# A minibinder against a helical face of a Brachyspira ankyrin repeat protein

A glutamine near the end of a helix was the landmark of this site on the ankyrin repeat-containing protein from Brachyspira. The N-terminus and all three helices of a 67-residue minibinder converged on it, and lysines and arginines lined the surface nearby. All structures and binding outcomes described here were computed, and none was measured.

Target sequence: MKLNNKIFLFFIVFSLLFYNSAFSKSNVELVNAAENGDIKKVRELLRGGANINEQDSKGDNALIKASENGHLKVIELLVQYRCSLNLQNKDGRTAISKASENGHVNVVRLLIDAGAKVNLKDRKDKTALTYASEEKHKNVISLLKAAGGK

Starting binder: MYLTPYVIRRLRELQDEFARQNGLTPGTPLTDEEFDQFVEDYAEDLEYDDIEDARRWLLQFRRYLAQ

In silico complex, binder last:
């Protein structure tokens, strides 16, 4: 009787640990796959129920990492799954802010067209337009100004 | 996956580009054969392992257009 109860509790605890491990691994894999532009893996994880808006230890989500690295088709897929467009990492940076700093003009256009907020300020009180201007990304600057960027 | 206003607009743009590339009139409903080819091109471009996943998604879009 006591041994049976310990075996039963062990299975419950083991199942909970396995569930948490699988869930956590899925979230890390999505952010990493998006960073690498691996659209097949991103699609696999999203169909598997990964939390599309989960943030890593720096507060980055899949959209922020894909946008920082210019992975346009990954970003289109994330938008099809209705990712949150305006999540801010721990520095207050958004996907459009990161894409603007790195000069990814097609990503910035996509995010504006999808309805991303263009004027969210980070912890340094900077907007996407601030970063595009500091980095002298002329086409990004024009896009942001046309969308009401300040 | 969701047919938001942005996604609908993007899929219309992709279908219109498909039409132009194939000598068809943009904005005209695709025949079943033309739709099958559009599914193939879409699935290849987005690197689908199973084309039927792409087809199911684009069928939702096609049904939306038919309303």
């Amino acid at each position: 009787m006591k041994l049976n109860n310990k075996i039963f509790l062990f299975f419950i605890v083991f199942s909970l640990l396995f569930y948490n491990s699988a869930f956590s691994k899925s979230n890390v894999e999505l952010v990493n796959a998006a960073e690498n532009g691996d659209i097949k893996k991103v699609r696999e994880l999203l169909r598997g129920g990964a939390n599309i808006n989960e943030q890593d230890s720096k507060g980055d989500n899949a959209l922020i990492k894909a946008s920082e690295n210019g992975h346009l088709k990954v970003i289109e897929l994330l938008v099809q799954y209705r990712c949150s467009l305006n999540l801010q990492n721990k520095d207050g940076r958004t996907a459009i802010s990161k894409a603007s700093e790195n000069g990814h003009v097609n990503v910035v256009r996509l995010l504006i067209d999808a309805g991303a907020k263009v004027n969210l300020k980070d912890r340094k009180d900077k907007t996407a337009l601030t970063y595009a201007s500091e980095e002298k990304h002329k086409n990004v600057i024009s896009l942001l100004k046309a969308a009401g960027g300040k | 996956m969701y047919l938001t206003p942005y996604v609908i607009r993007r899929l219309r743009e992709l279908q219109d580009e498909f039409a132009r590339q194939n000598g068809l009139t943009p904005g005209t409903p695709l025949t079943d054969e033309e739709f099958d080819q559009f599914v193939e091109d879409y699935a290849e471009d987005l690197e689908y392992d199973d084309i039927e996943d792409a087809r199911r998604w684009l069928l939702q879009f096609r049904r939306y257009l038919a309303q």

Each step made substitutions in the reference, meaning the best design up to that point.

## The basic face

Step 1 combined p.Val7Thr, p.Gln15Arg, p.Leu46Gln and p.Asp53Glu, and the predicted verdict was neutral for binding, so the starting design remained the reference. Binder Gln46 kept the backbone hydrogen bond to target Arg43 but lost the leucine's packing against Lys73, while binder Thr7 only grazed target Gln80. Binder Glu53 preserved the salt bridge to target Arg47 and also reached Arg43. Position 15 made no lasting contact. Small gains and losses may have cancelled.

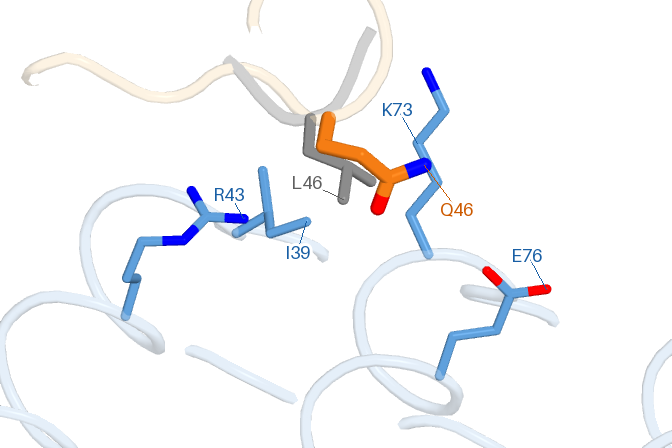
The p.Leu46Gln substitution, with the old side chain in gray, the new one in orange, and target Ile39, Arg43, Lys73 and Glu76 in blue. Throughout, dashed lines are the polar contacts of just the one model drawn; only those that persist from model to model count as bonds in the text.

Step 2 introduced p.Glu40Arg, p.Leu46Gln, p.Ile51Val and p.Trp57Phe, giving, by the model's reckoning, a weaker binder than the reference. The variant could not be placed reliably. In the reference, binder Trp57 lay against target Gln80, while binder positions 40 and 51 had no steady contact. Since Gln46 had been tolerated in step 1, suspicion fell on the smaller ring at 57 or on changes within the binder's fold.

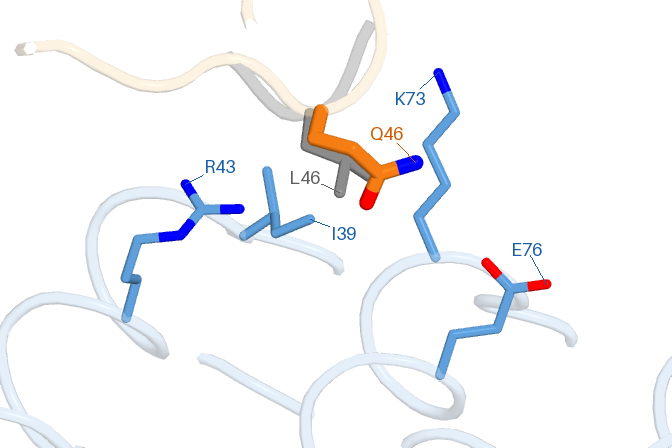
The p.Leu46Gln substitution beside target Ile39, Arg43, Lys73 and Glu76.

In step 3, p.Tyr2Ser and p.Glu47Lys greatly decreased the binder's predicted affinity, and no dependable pose emerged. Binder Tyr2 had rested on target Tyr81 and Arg82, and binder Glu47 on target Ile39 and Lys40. Losing the ring or bringing a positive charge to a basic surface could each have been responsible.

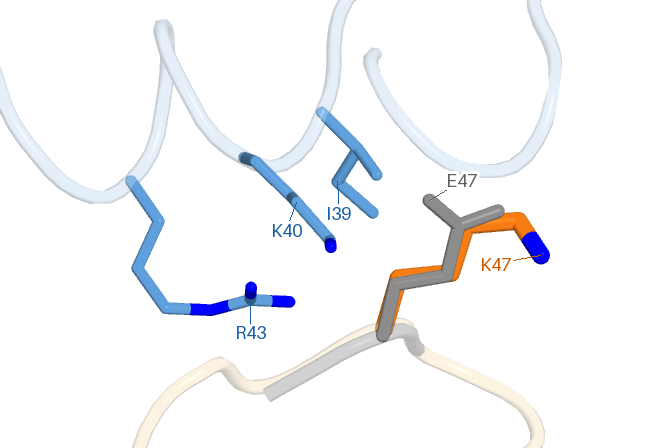
The p.Glu47Lys substitution laid onto the reference pose, with target Ile39, Lys40 and Arg43.

Step 4, p.Tyr42Glu with p.Asp53Asn, made modelled binding much weaker and left the pose uncertain. The pair removed both the tyrosine that hydrogen-bonded to target Gln80 and the charge that paired with target Arg47, so their costs could not be separated.

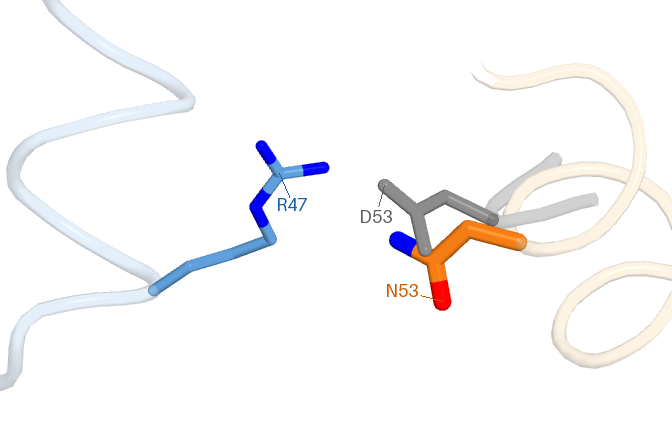
The p.Asp53Asn substitution laid onto the reference pose, with target Arg47.

## Around target Glu76 and Asp113

Step 5 paired p.Tyr6Ala with p.Leu46Tyr, and the computed verdict was strongly stabilizing for binding. Both were carried into the new reference. Binder Tyr46 retained the leucine's contacts with target Arg43 and Lys73, added packing against Ile39 and Glu76, and hydrogen-bonded to Glu76. Tyrosine suits such a mixed surface, offering a ring to the aliphatic parts and a hydroxyl to the carboxylate.

Binder Ala6 gave up target Val79 and Leu110 but stayed against Asp113 and Ala114, and binder Arg9 gained packing and a salt bridge with target Asp113. Perhaps the smaller residue let the first helix settle better. The gain came despite binder Tyr2 leaving target Tyr81 and binder Tyr42 losing its hydrogen bond, and neither substitution could claim it alone.

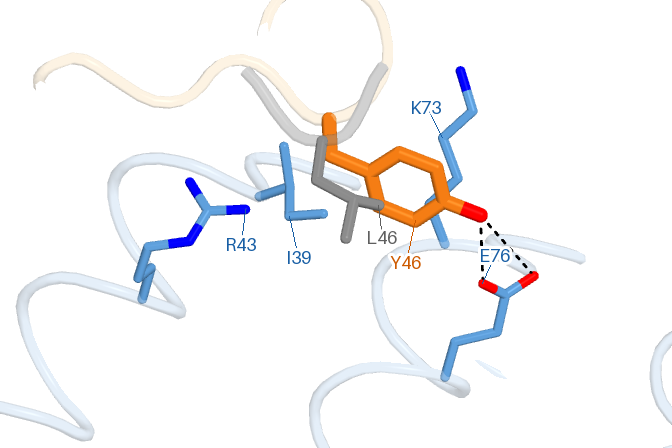
The p.Leu46Tyr substitution among target Ile39, Arg43, Lys73 and Glu76.

Step 6 brought p.Asp45His, p.Tyr46Lys, p.Glu47Tyr and p.Asp53Ala, which the model judged a far weaker binder than the reference. It found no convincing arrangement. The acids that had paired with target Lys73 and Arg47 were gone, as was the acid beside Lys40, and a lysine replaced the binder's newly acquired ring. Poorer charge complementarity was a likely cause.

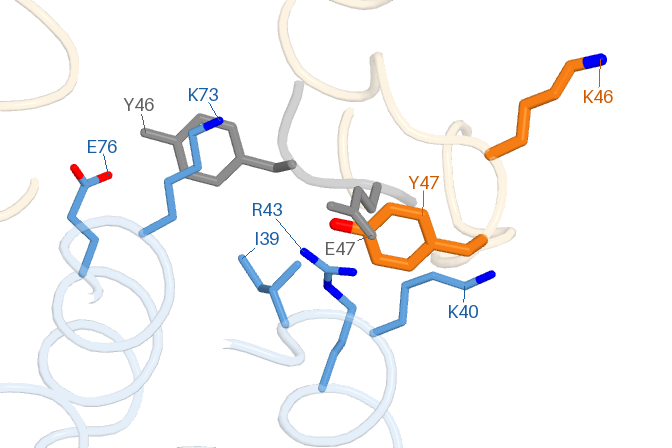
The p.Tyr46Lys and p.Glu47Tyr substitutions laid onto the reference pose, with target Ile39, Lys40, Arg43, Lys73 and Glu76.

## The binder's N-terminus and first helix

In step 7, p.Met1Pro and p.Tyr48Glu sharply lowered the binder's expected affinity. Binder Met1 had lain against target Gln80 and Tyr81, and binder Tyr48 against target Arg43. An acid might seem a natural partner for arginine, but it lacks a ring's broad packing surface. With no trustworthy pose, this step alone could not assign the loss.

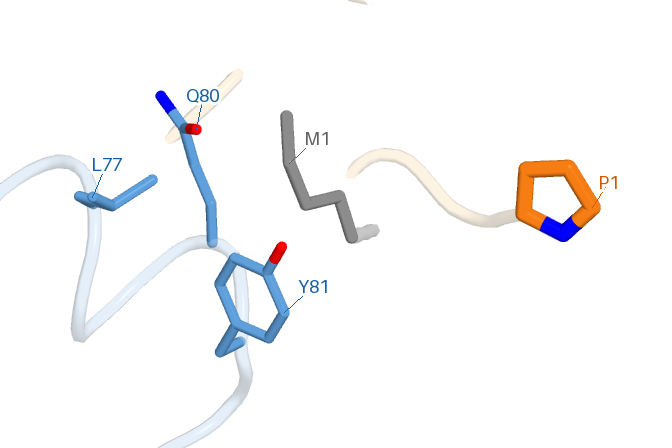
The p.Met1Pro substitution laid onto the reference pose, with target Leu77, Gln80 and Tyr81.

Step 8, p.Met1Tyr with p.Leu14Lys, made predicted binding weaker. Binder Tyr1 kept target Tyr81 and exchanged Gln80 for Leu77. Binder Lys14 lost the leucine's faint contact with target Glu76 and formed no salt bridge in return, although binder Arg10 gained packing against target Leu110. These exchanges did not clearly explain the decline.

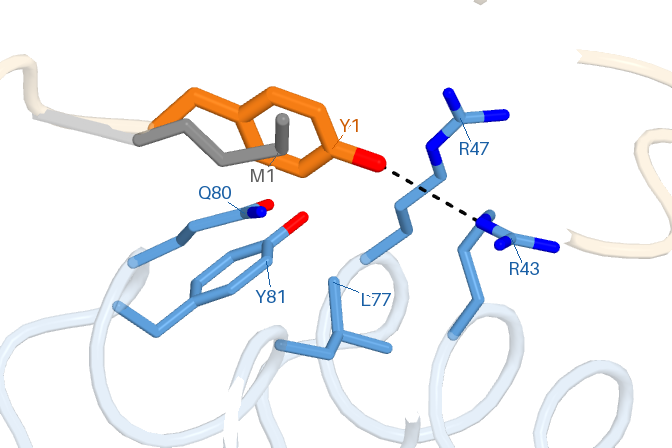
The p.Met1Tyr substitution with target Arg43, Arg47, Leu77, Gln80 and Tyr81.

Step 9 combined p.Tyr2Phe, p.Ala6Tyr, p.Arg9Trp and p.Leu14Ala, and the modelled verdict was strongly destabilizing for binding. The pose was unresolved, but tryptophan could not have reproduced the salt bridge from binder Arg9 to target Asp113. Large rings at binder positions 6 and 9, a helical turn apart, may also have crowded that patch.

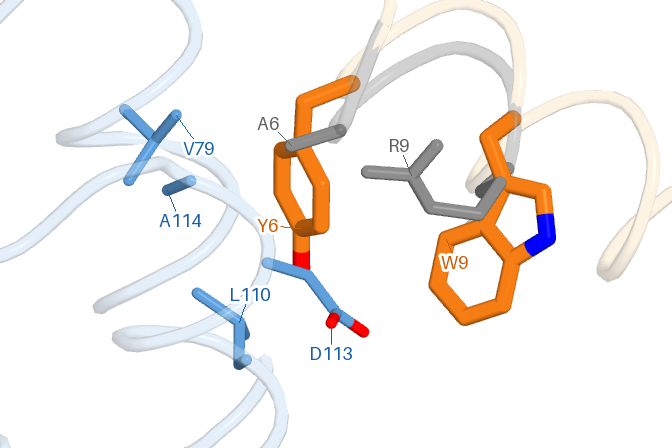
The p.Ala6Tyr and p.Arg9Trp substitutions near target Val79, Leu110, Asp113 and Ala114.

Step 10 tested p.Tyr2Phe alone, which by the model's estimate bound about as well as the reference and was not kept. Binder Phe2 made the same backbone-to-backbone hydrogen bond with target Gln80 and rested on Arg82 as before. Neither interaction appeared to need the hydroxyl.

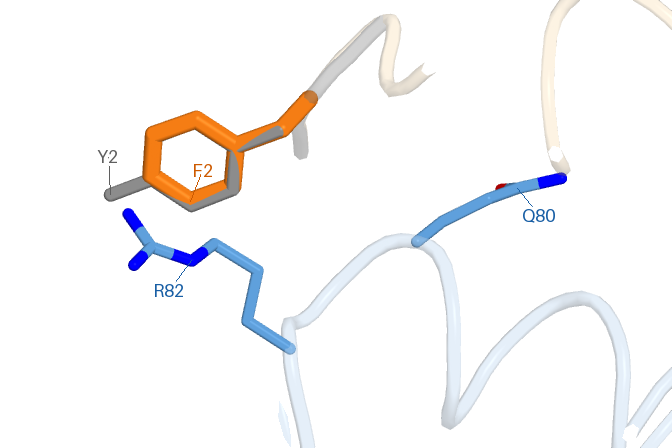
The p.Tyr2Phe substitution beside target Gln80 and Arg82.

## The binder's second helix and following loop

In step 11, p.Thr4Asn, p.Ala6Tyr, p.Tyr46Gln and p.Trp57Phe greatly reduced the binder's computed affinity, leaving no reliable placement. Binder Thr4 had no steady contact to lose, but the other changes removed both residues acquired in step 5 and shrank the ring against target Gln80. Glutamine had seemed an adequate substitute for leucine at binder position 46, which did not make it one for tyrosine.

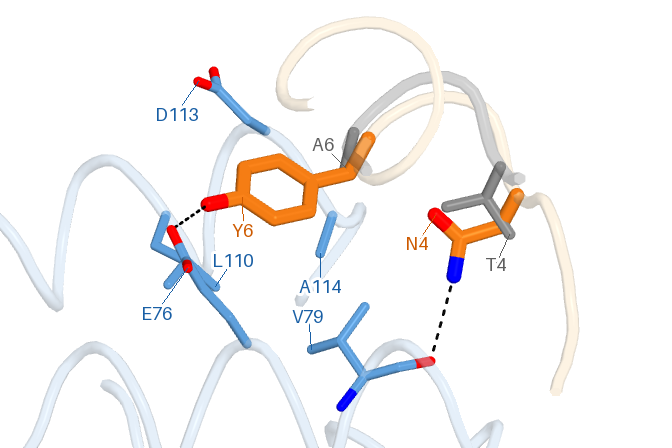
The p.Ala6Tyr and p.Thr4Asn substitutions with target Glu76, Val79, Leu110, Asp113 and Ala114.

Step 12, p.Tyr42Phe with p.Tyr46Phe, made predicted binding far weaker. Removing just two hydroxyls left the model unsure of the pose. In the reference, binder Tyr42 only brushed target Gln80, whereas binder Tyr46 hydrogen-bonded to target Glu76. That bond was therefore the likelier loss to matter, although a role for the hydroxyl at 42 was not excluded.

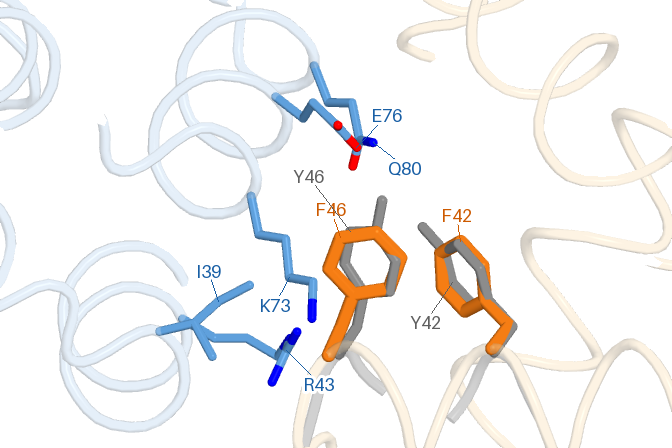
The p.Tyr46Phe and p.Tyr42Phe substitutions laid onto the reference pose, with target Ile39, Arg43, Lys73, Glu76 and Gln80.

Step 13 introduced p.Ala6Val, p.Asp45Phe, p.Glu47Ile and p.Tyr48Trp, and the predicted verdict was heavily destabilizing for binding. No credible pose was found. Hydrophobic residues replaced the acids beside target Lys73 and Lys40, and bulkier side chains replaced those against target Ala114 and Arg43. Lost charge pairing, crowding or both could have accounted for it.

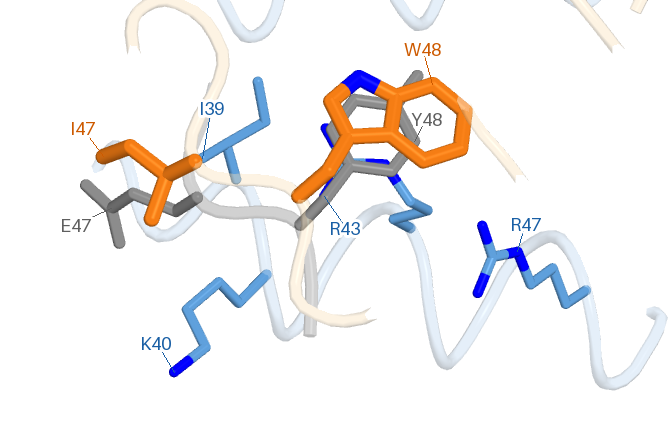
The p.Glu47Ile and p.Tyr48Trp substitutions with target Ile39, Lys40, Arg43 and Arg47.

Step 14 carried p.Arg9Lys, p.Arg10Tyr, p.Asp45Asn and p.Tyr46Phe, and the model rated it a much weaker binder than the reference. Its geometry was uncertain, but target Glu76 stood to lose both the salt bridge from binder Arg10 and the hydrogen bond from binder Tyr46. The charge facing target Lys73 also disappeared, and lysine may have been an imperfect stand-in for arginine against target Asp113.

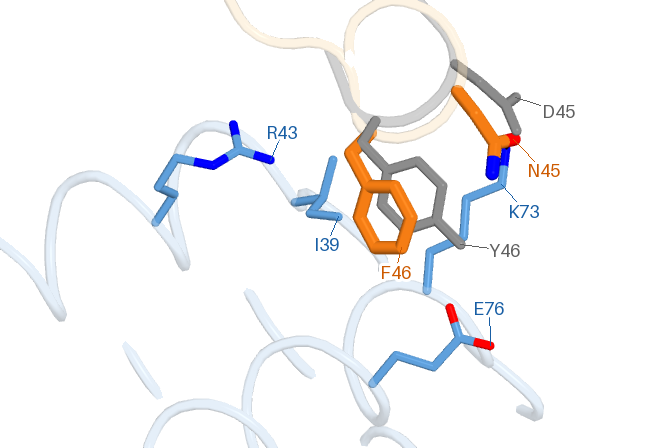
The p.Tyr46Phe and p.Asp45Asn substitutions with target Ile39, Arg43, Lys73 and Glu76.

## Around target Tyr81, Arg47 and Ala114

In step 15, p.Met1Pro alone increased the binder's predicted affinity and entered the reference. Binder Pro1 kept the packing against target Tyr81 and released Gln80, while binder Val7 gained contact with target Val79. A compact, less flexible terminus may have helped seat the first helix. This also pointed to p.Tyr48Glu as the probable liability in step 7.

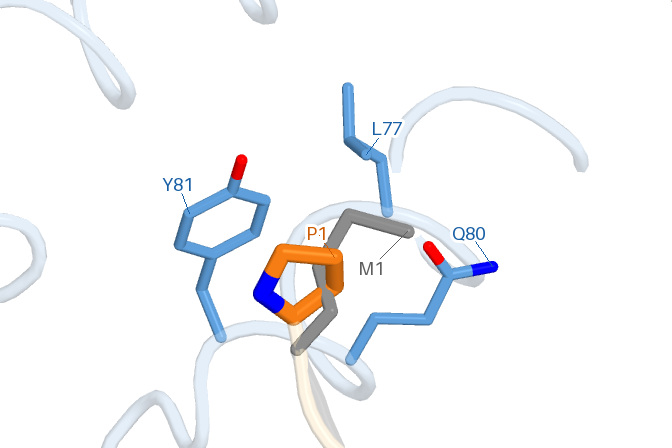
The p.Met1Pro substitution near target Leu77, Gln80 and Tyr81.

Step 16, comprising p.Leu14Ile, p.Asp53Glu, p.Gln60Arg and p.Tyr64Val, made modelled binding stronger, and all four were carried forward. Binder Glu53 packed and paired with target Arg47 as the aspartate had, binder Ile14 still only grazed target Glu76, and binder positions 60 and 64 remained without steady contacts. The contacts did not explain the gain.

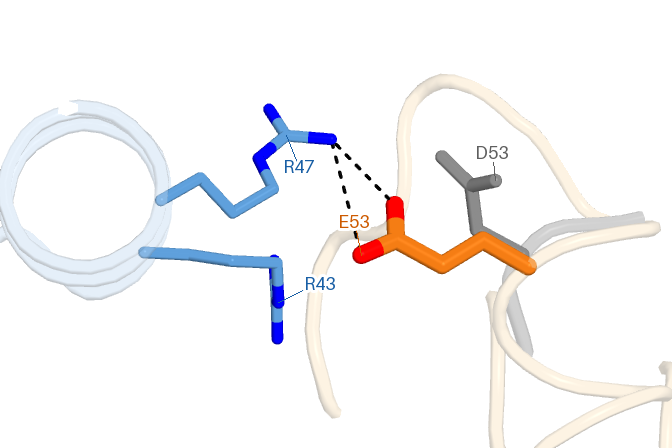
The p.Asp53Glu substitution beside target Arg43 and Arg47.

Step 17 combined p.Pro1Met, p.Ala6Tyr, p.Asp45Glu and p.Glu53Asp, and the computed verdict was strongly destabilizing for binding, so the reference stood. Both acids kept their salt bridges, but binder Glu45 lacked the aspartate's backbone hydrogen bond to target Lys73. Binder Met1 regained target Gln80, and binder Tyr6 spread over target Val79, Leu110, Asp113 and Ala114, while binder Val7 lost its hold on Val79. The larger side chains may have touched more of the target at the expense of overall fit.

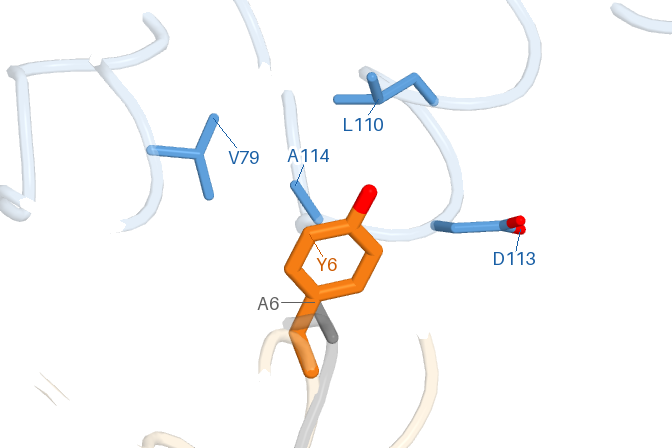
The p.Ala6Tyr substitution with target Val79, Leu110, Asp113 and Ala114.

## The whole interface

The best design was the one from step 16, predicted to bind far better than the start and modelled with a confident interface. It carried p.Met1Pro, p.Tyr6Ala, p.Leu14Ile, p.Leu46Tyr, p.Asp53Glu, p.Gln60Arg and p.Tyr64Val.

Final binder: PYLTPAVIRRLREIQDEFARQNGLTPGTPLTDEEFDQFVEDYAEDYEYDDIEEARRWLLRFRRVLAQ

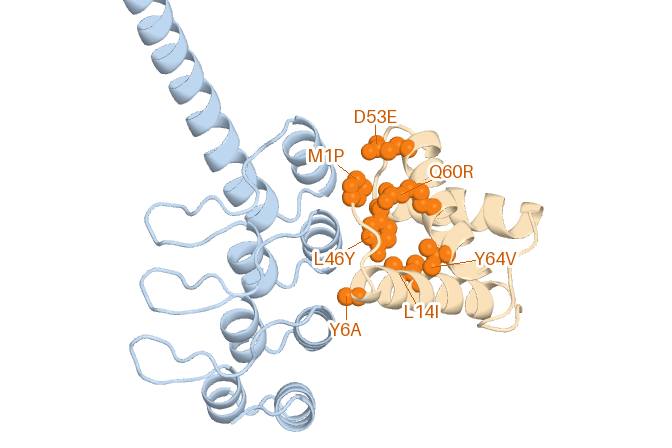
The final complex, with the target in pale blue, the binder in pale orange and side chains that differ from the start as orange spheres.

The predictions favored a binder that answered the target's charges. Binder Asp45, Asp49 and an acid at 53 paired with target Lys73, Lys40 and Arg47, respectively, while binder Arg9 and Arg10 met target Asp113 and Glu76. Among these, the model preferred tyrosine at binder position 46, packed against target Ile39 and Lys73 and hydrogen-bonded to Glu76. Aromatic rings at binder positions 2, 48 and 57 covered target Arg82, Arg43 and Gln80, with phenylalanine serving as well as tyrosine at 2. Near the binder's N-terminus, compact residues were favored: proline at 1, alanine at 6 and valine at 7.

Most of the evidence came from grouped substitutions, and binder Asp49 was never varied. Within those limits, the predictions argued against stripping acids from binder positions 45, 47 and 53, placing lysine at 46 or 47, restoring bulk at 6, or giving up the ring at 48 or the hydroxyl of Tyr46.